# Substitutions in a minibinder against a bacterial cupin

The target was a bacterial cupin type-2 domain-containing protein: MSKVSSCLPGNLFQNIPDTLPDELFQELLSGDQFKVERIVSRGHTTPSGEWYDQDWDEWVLLLTGAAKLRIEYKKELMELSPGDYLHIPAHQRHRVEWTDPDQNSVWLAIHFKP

The starting design was an 89-residue minibinder: MEEKVEKVLKEHLEKKFQAFLKSGPNANTAANFRRPFSQMFHEAIEESKAELGEKYAPVYTQEFLAELFEKQLAIHYKRYLAWKKRAEQ

Structure prediction before any mutation:
Amino acid sequence: MSKVSSCLPGNLFQNIPDTLPDELFQELLSGDQFKVERIVSRGHTTPSGEWYDQDWDEWVLLLTGAAKLRIEYKKELMELSPGDYLHIPAHQRHRVEWTDPDQNSVWLAIHFKP
Amino acid sequence: MEEKVEKVLKEHLEKKFQAFLKSGPNANTAANFRRPFSQMFHEAIEESKAELGEKYAPVYTQEFLAELFEKQLAIHYKRYLAWKKRAEQ
């Protein structure tokens, strides 16, 4: 059960820890059919040989930083700059190949049932 | 000082891991497990800081936490797989 403080603003760029041993995932809001999440990366990548393969669709927006994603069976890396977004369908295997190690990359992710 | 931080952090992590298992998770790949584990580990960091106080703050370096993270990830993924196998019975 997740409740977000009603009618109080948040800021995706605040309250980011100085140390990030791995990508930081923080649920902001959820319901039975969706989840809204902040993700913070700083040089983190999906370990070699591993892939995300999720039951839910994901819509992800890069707000700051820089990243490169690999979608299984697509030849070219998807390079993302601030403002770029991507819809990743359920079970579309993907991985983070690179995130900028010199700054925080802040993402907004929305997961929803297909 | 590192031993104390590690002990307290792991105690908080254990509570979060048990709650995670009770939620009935289904992570299809190692990366899918790594994601919620990273969240649990981060929360355990913050809870251990709150419990131990500022005198232990210097222990929480990037190097210390990254090493502990990888070690604990491997242990917990193995535990998760065992749990998943039982849950599928």

The site combined strands and loops of the target. The strands presented hydrophobic L24 and F25 along with E37 and H111. One loop carried P21 and D22, while another stretch carried W51 and Y52 among the acidic E50, D53 and D55. The binder met this surface with helix 2, the loop preceding it and part of helix 4.

All structures and outcomes described here came from computation, and none was measured in an experiment. Each candidate was built on, and compared with, the best design so far, called the template.

## H42Q/Q62K

H42Q/Q62K was disfavored by the calculation. In binder helix 2, Q42 kept the histidine's contact with target L24 and also reached P17. In helix 4, however, K62 gave up a hydrogen bond to the target's L20 backbone and merely grazed T19. That loss may have outweighed the new packing.

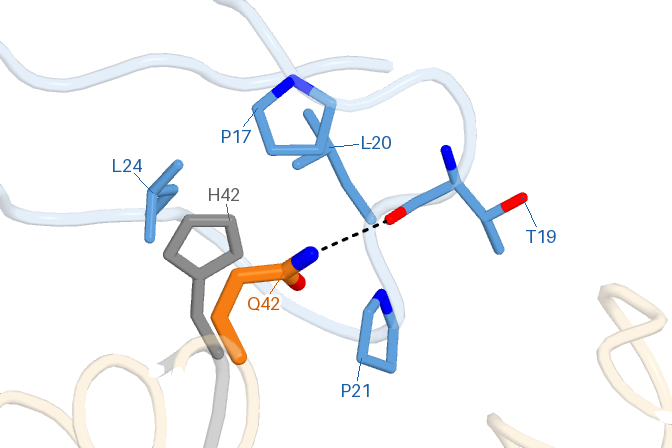
H42Q near target P17, P21 and L24, with the old side chain gray, the new one orange and target residues blue. Throughout, dashed lines are the polar contacts of just the one model drawn; the text counts only contacts that most of the models share.

## F41I/A66R

The calculation also disfavored F41I/A66R. Binder F41, in helix 2, had rested against target P21, whereas the smaller isoleucine found no lasting partner, and binder I45 lost P21 too. R66 in helix 4 only brushed the target. Aromatic rings pack well against proline, so uncovering P21 was a plausible cost.

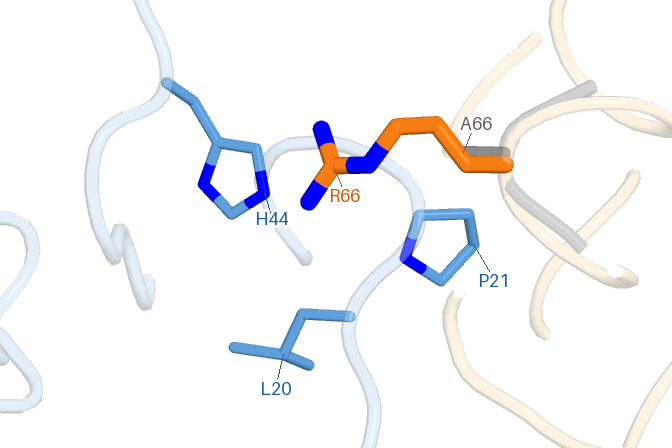
A66R beside target L20, P21 and H44.

## A19E/H42Q

A19E/H42Q was disfavored. Binder position 19, in helix 1, had no stable target contact before or after. Binder Q42 again touched target P17 and L24, and binder N26 gained a hydrogen bond to target D55. These contacts did not explain the result.

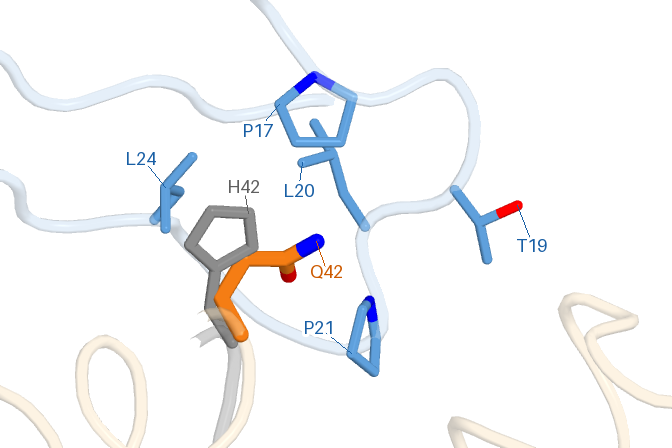
H42Q with target P17, T19, L20, P21 and L24.

## R35Q/Y60V

R35Q/Y60V was strongly disfavored, and the binder could not be placed reliably. R35 in helix 2 had lain against target F25 and Y52, formed a salt bridge with E37 and hydrogen-bonded to H111. Binder loop residue Y60 had hardly reached target T19. Losing arginine's length and charge seemed the likelier cause, though it was not tested alone.

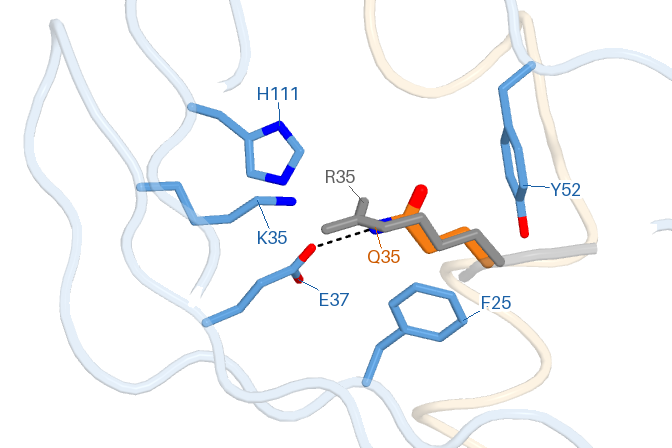
R35Q among target F25, E37, Y52 and H111.

## A30K/F41R

The calculation favored A30K/F41R, which became the template. In helix 2, K30 lay against target E50 as alanine had. Binder R41 kept contact with target P21, added D22, and hydrogen-bonded to the D22 and E23 backbone. Binder R34 also gained a salt bridge to target E50. The added polar contacts may have offset binder I45 and F69 leaving target P21.

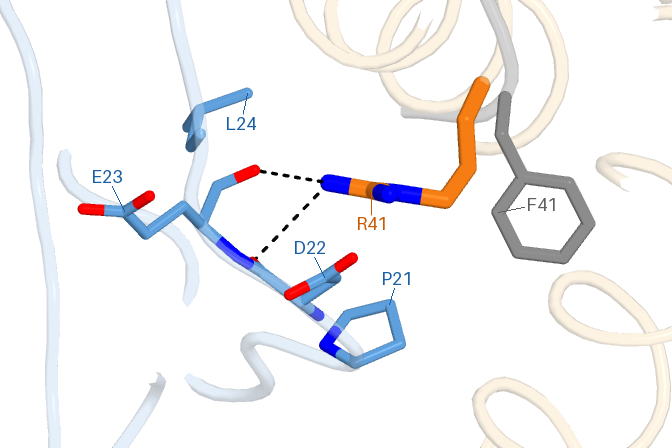
F41R beside target P21, D22, E23 and L24.

## R41K/T61V/Q62I

R41K/T61V/Q62I was heavily disfavored. Binder K41 formed a salt bridge with target D22 but lacked arginine's backbone hydrogen bonds. Binder I62 traded its bond to target L20 for packing against T19 and P21, and the binder's loop position 61 lost a faint contact. Bonds to this target loop's backbone may have been worth more than their replacements.

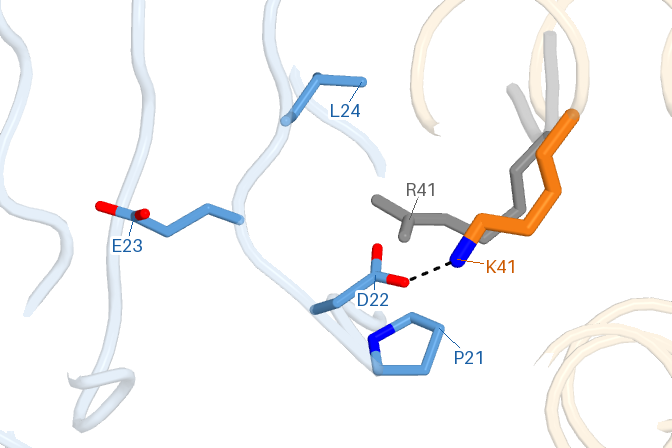
R41K with target residues P21 through L24.

## K30P/Q39E

K30P/Q39E was disfavored by the calculation. Both positions lay in helix 2: P30 scarcely reached target E50, and E39 lost glutamine's hydrogen bond to the target's E27 backbone. Binder R35 also slipped off target Y52. Glutamate lacks glutamine's hydrogen-bond donor, and its charge may have been unwelcome near target E27.

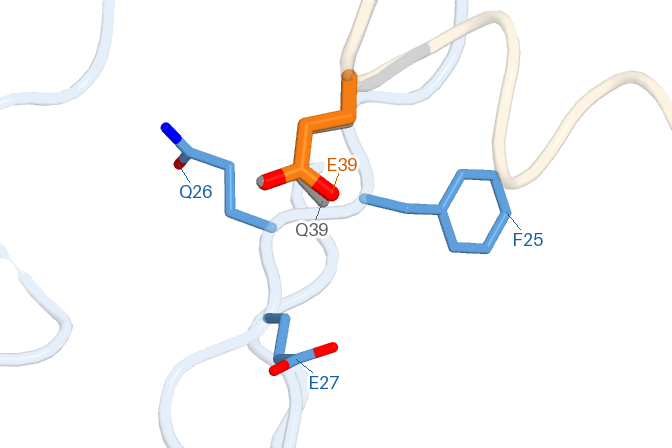
Q39E beside target F25, Q26 and E27.

## N28G/N32Q/R34E

The calculation strongly disfavored N28G/N32Q/R34E and gave no dependable complex. In the template, loop residue N28 and helix 2 residue N32 had bonded to the target's D53 backbone, while binder R34 had paired with target D22 and E50. Reversing that charge probably introduced repulsion, alongside the removal or lengthening of the asparagine side chains.

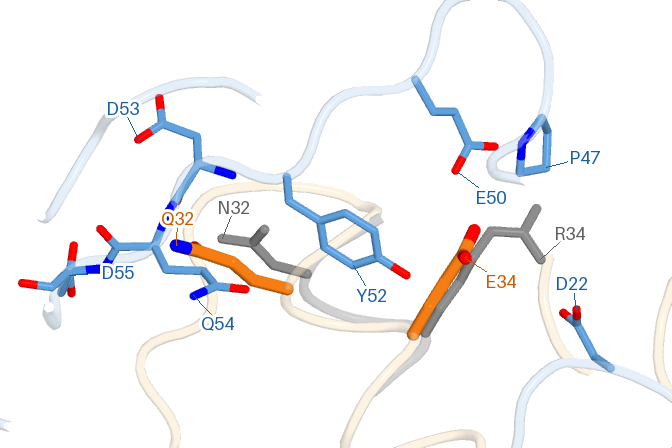
R34E and N32Q laid onto the template's pose, near target D22, E50 and D53.

## Q39E/A66G

Q39E/A66G was disfavored. Binder E39 again failed to keep the bond to the target's E27 backbone. In helix 4, glycine removed the methyl group that had rested on target P21. Glycine also tends to destabilize helices, so either substitution could have contributed.

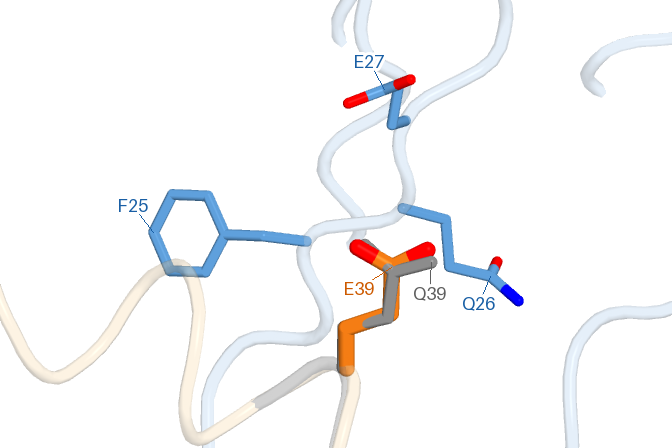
Q39E with target residues F25 through E27.

## R34Q/S38I/R41I

R34Q/S38I/R41I was disfavored by a wide margin, with no trustworthy placement of the binder. These helix 2 positions had supplied salt bridges to target D22 and E50 and hydrogen bonds to the backbone of D22, E23 and F25. Neutral glutamine and nonpolar isoleucine could not reproduce that chemistry, which probably stripped away too much at once.

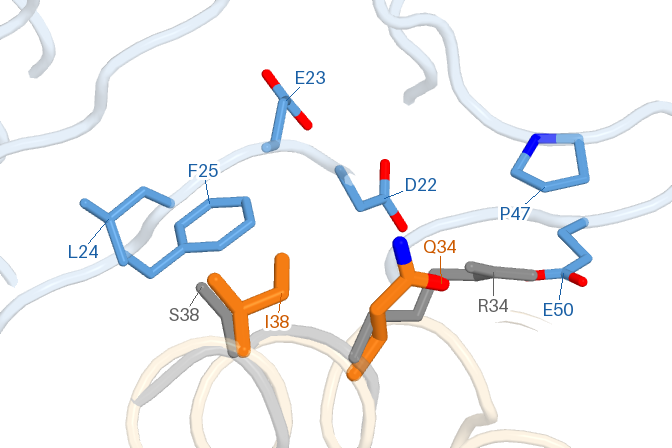
S38I and R34Q laid onto the template's pose, near target D22, F25 and E50.

## T29S/R34M/S38V

T29S/R34M/S38V was neither favored nor disfavored, so the template stayed. The binder shifted, and its loop residue S29 lost threonine's bond to the target's W51 backbone. Binder M34 settled against target P47, E50 and Y52, and binder V38 against target F25 and Y52. This packing, with new polar contacts such as a salt bridge from binder K30 to target E50, apparently balanced the losses.

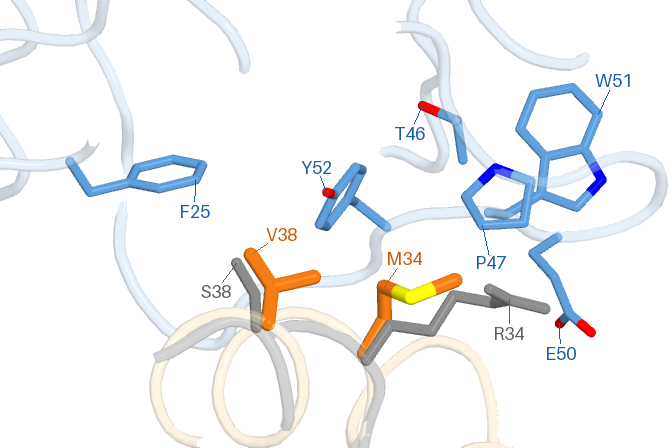
R34M and S38V near target F25, P47, E50 and Y52, with the old binder laid onto the new pose.

## N28Q/S38L

The calculation strongly disfavored N28Q/S38L and left the binder's position uncertain. Binder N28 had hydrogen-bonded to target D53 and D55, and binder S38 to the backbone of target E23 and F25. Both replacements were longer and may not have fitted. Since valine had been tolerated at position 38, bulk seemed a better explanation there than the missing hydroxyl.

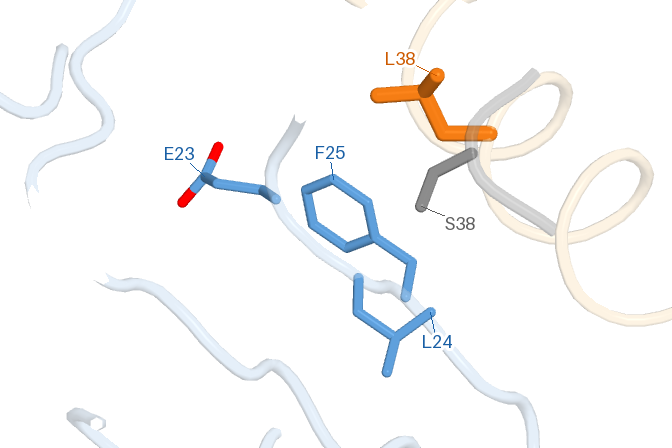
S38L beside target E23, L24 and F25.

## K30P/N32D/R41F

K30P/N32D/R41F was favored and became the template. Binder D32 kept the bond to the target's D53 backbone and added contact with Y52, while binder N28 and T29 gained packing against target D53 and W51, respectively. Binder P30 only skimmed target E50, and the restored F41 covered target P21 without arginine's hydrogen bonds. Proline and aspartate often suit a helix's first turn, so a better-seated start to helix 2 was one possible reason.

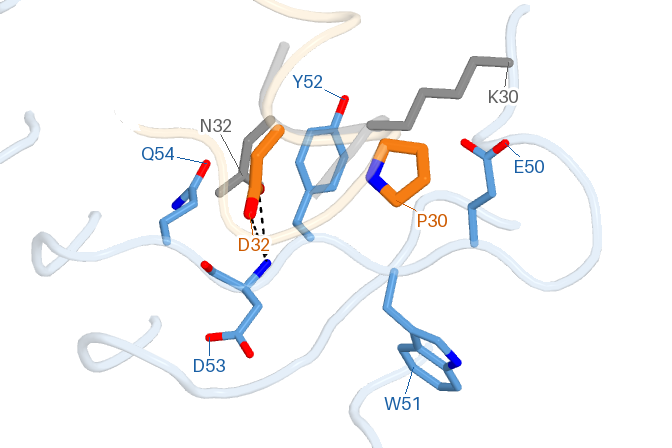
N32D and K30P with target residues E50 through Q54.

## D32G/F69Y

D32G/F69Y was strongly disfavored. Binder G32 no longer held target Y52 or D53, and binder N26 and N28 lost hydrogen bonds to the same target loop. In helix 4, Y69 kept its packing and added a hydrogen bond to target D22. That gain was apparently too small to offset the loosening around binder position 32.

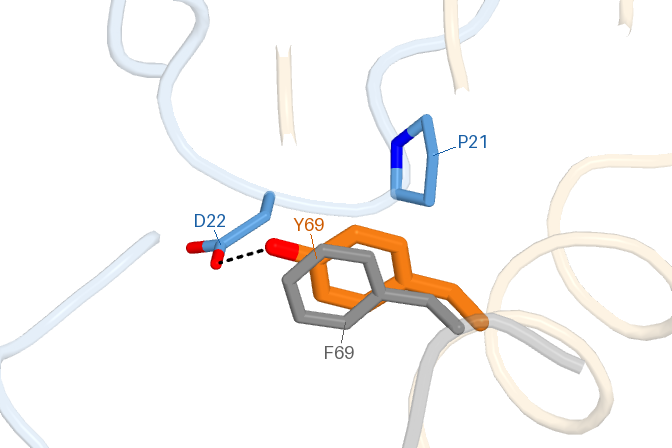
F69Y beside target P21 and D22.

## K55E/A66V

The calculation favored K55E/A66V, and both substitutions entered the template. Binder V66 packed against target P21, which alanine had only grazed in the preceding template. Position 55 in helix 3 had no lasting target contact in either form. Better filling beside the proline was the visible change, but a contribution from the charge reversal could not be excluded.

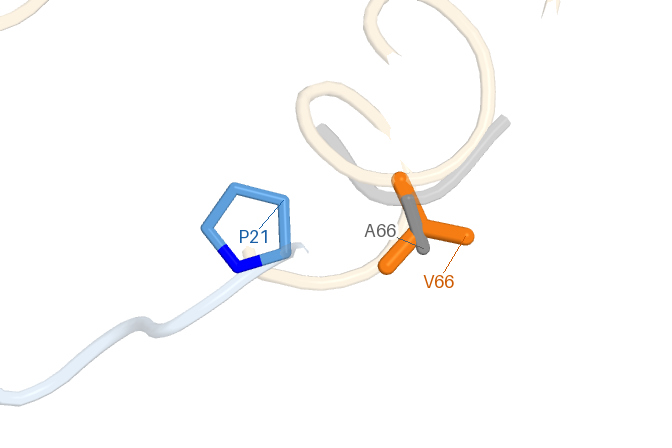
A66V next to target P21.

## R35F/H42V

R35F/H42V was heavily disfavored. Binder F35 still touched target F25 but lost Y52, the salt bridges to E37 and E58, and the hydrogen bonds to Q54 and H111. Binder V42 kept target L24 but let go of P21 and D22. Hydrophobic side chains seemed unable to replace residues that had combined packing with polar bonds here.

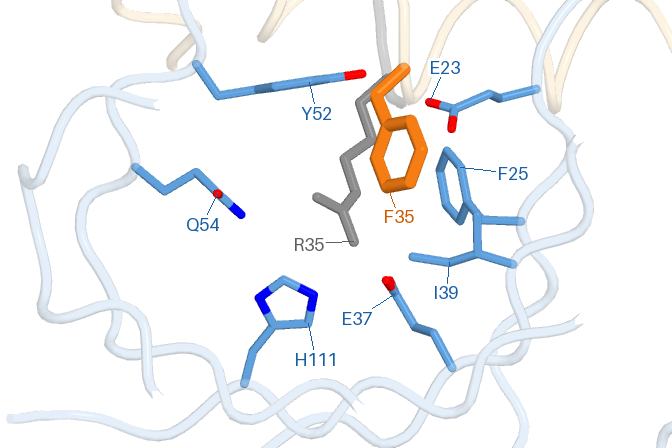
R35F among target F25, E37, Y52, Q54 and H111.

## R34H/E46L

R34H/E46L was disfavored by the calculation. Binder H34 stayed against target P47 but offered D22 a hydrogen bond and packing in place of a salt bridge. Farther along helix 2, L46 lost a marginal contact with target P17. Binder I45 and F69 also left target P21, so lost charge and lost packing may both have mattered.

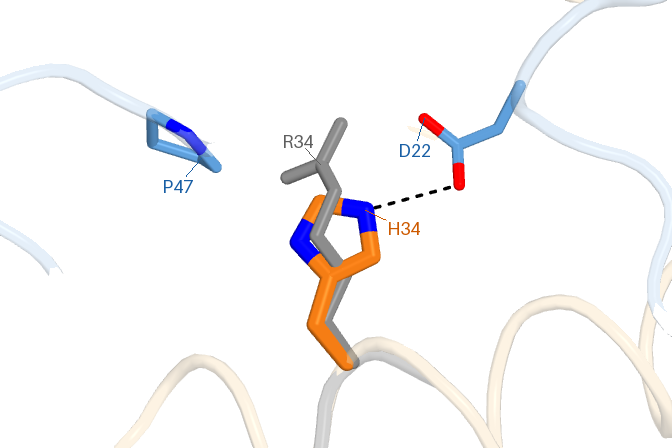
R34H with target D22 and P47.

## D32N/H42Q

The calculation strongly disfavored D32N/H42Q. Binder N32 kept the bond to the target's D53 backbone but lost its packing, and binder N26 and N28 lost the same contacts as in the D32G candidate. Binder Q42 retained only target L24. The pattern suggested that aspartate helped organize the neighboring binder loop, although H42Q may have shared the cost.

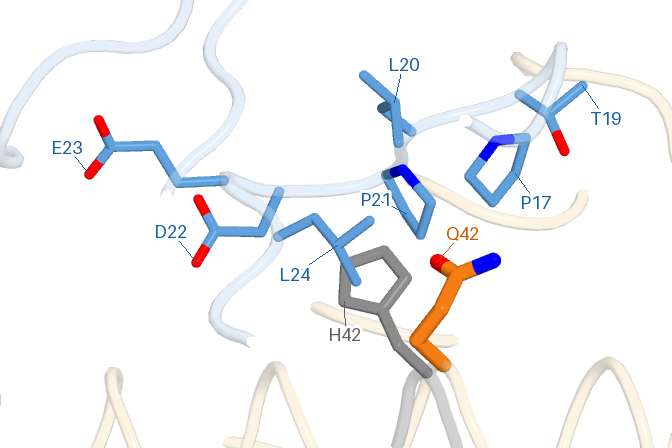
H42Q near target P21, D22 and L24.

## A31V/V66L

A31V/V66L was disfavored. In helix 2, V31 reached target T46 and W51 as well as Y52, and binder L66 still touched target P21. However, binder H42 lost its bond to the target's D22 backbone, and binder I45 came off target P21. The larger side chains may have nudged their neighbors out of place.

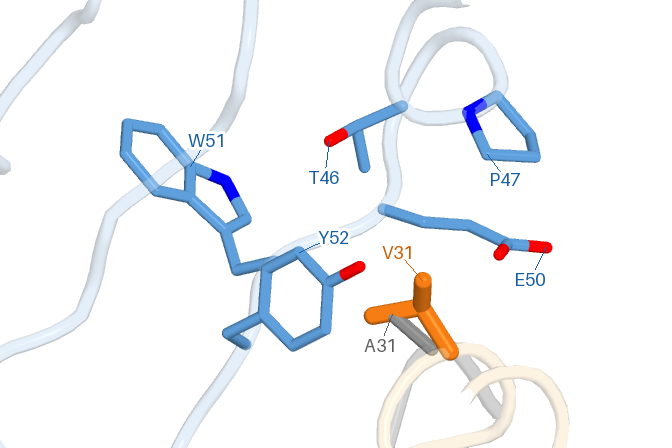
A31V among target T46, P47, E50, W51 and Y52.

## The final design

The best design was the template produced by K55E/A66V: MEEKVEKVLKEHLEKKFQAFLKSGPNANTPADFRRPFSQMFHEAIEESKAELGEEYAPVYTQEFLVELFEKQLAIHYKRYLAWKKRAEQ

It differed from the start by A30P/N32D/K55E/A66V, with position 41 back at phenylalanine. The calculation strongly favored it over the starting design and predicted its interface with confidence.

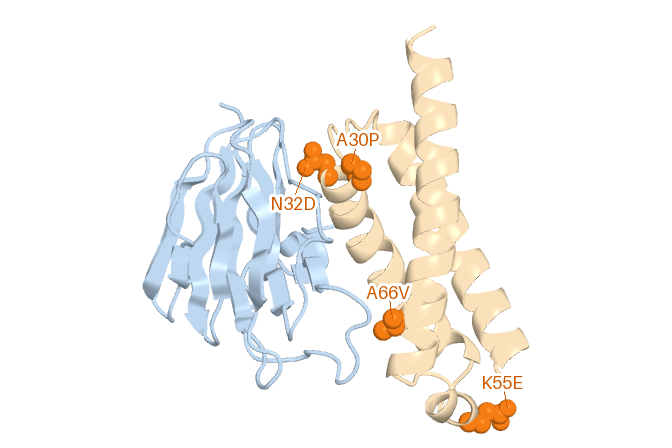
The final complex, with the target pale blue, the binder pale orange and side chains that differ from the start as orange spheres.

## What the predictions favored against this target

Because substitutions always came in groups, preferences at single positions remained inferences. At the center, the predictions favored binder R35, whose long side chain lay against target F25 and Y52 and carried a positive charge to E37 and E58. Candidates with glutamine or phenylalanine there fared much worse.

Along the target's W51 to D55 loop, they favored short polar binder residues, namely N26, N28, T29 and D32, with a small A31. Around target P21, they favored nonpolar cover from binder F41, I45, L65, V66 and F69. Arginine also served at position 41, whereas candidates with lysine or isoleucine lost ground. Valine appeared to suit the space at position 66.

Near target L20 to L24, the favored binder residues offered polar bonds: R34 paired with target D22, while binder S38, H42 and Q62 bonded to the target's backbone. Methionine at 34 with valine at 38 was tolerated in a shifted pose, without improvement.

The predictions argued against replacing binder R35, H42 or Q62, placing glutamate at 34 or 39, using glycine at 32 or 66, or enlarging 38 to leucine or isoleucine. New contacts often failed to compensate when existing hydrogen bonds to the target's backbone were lost.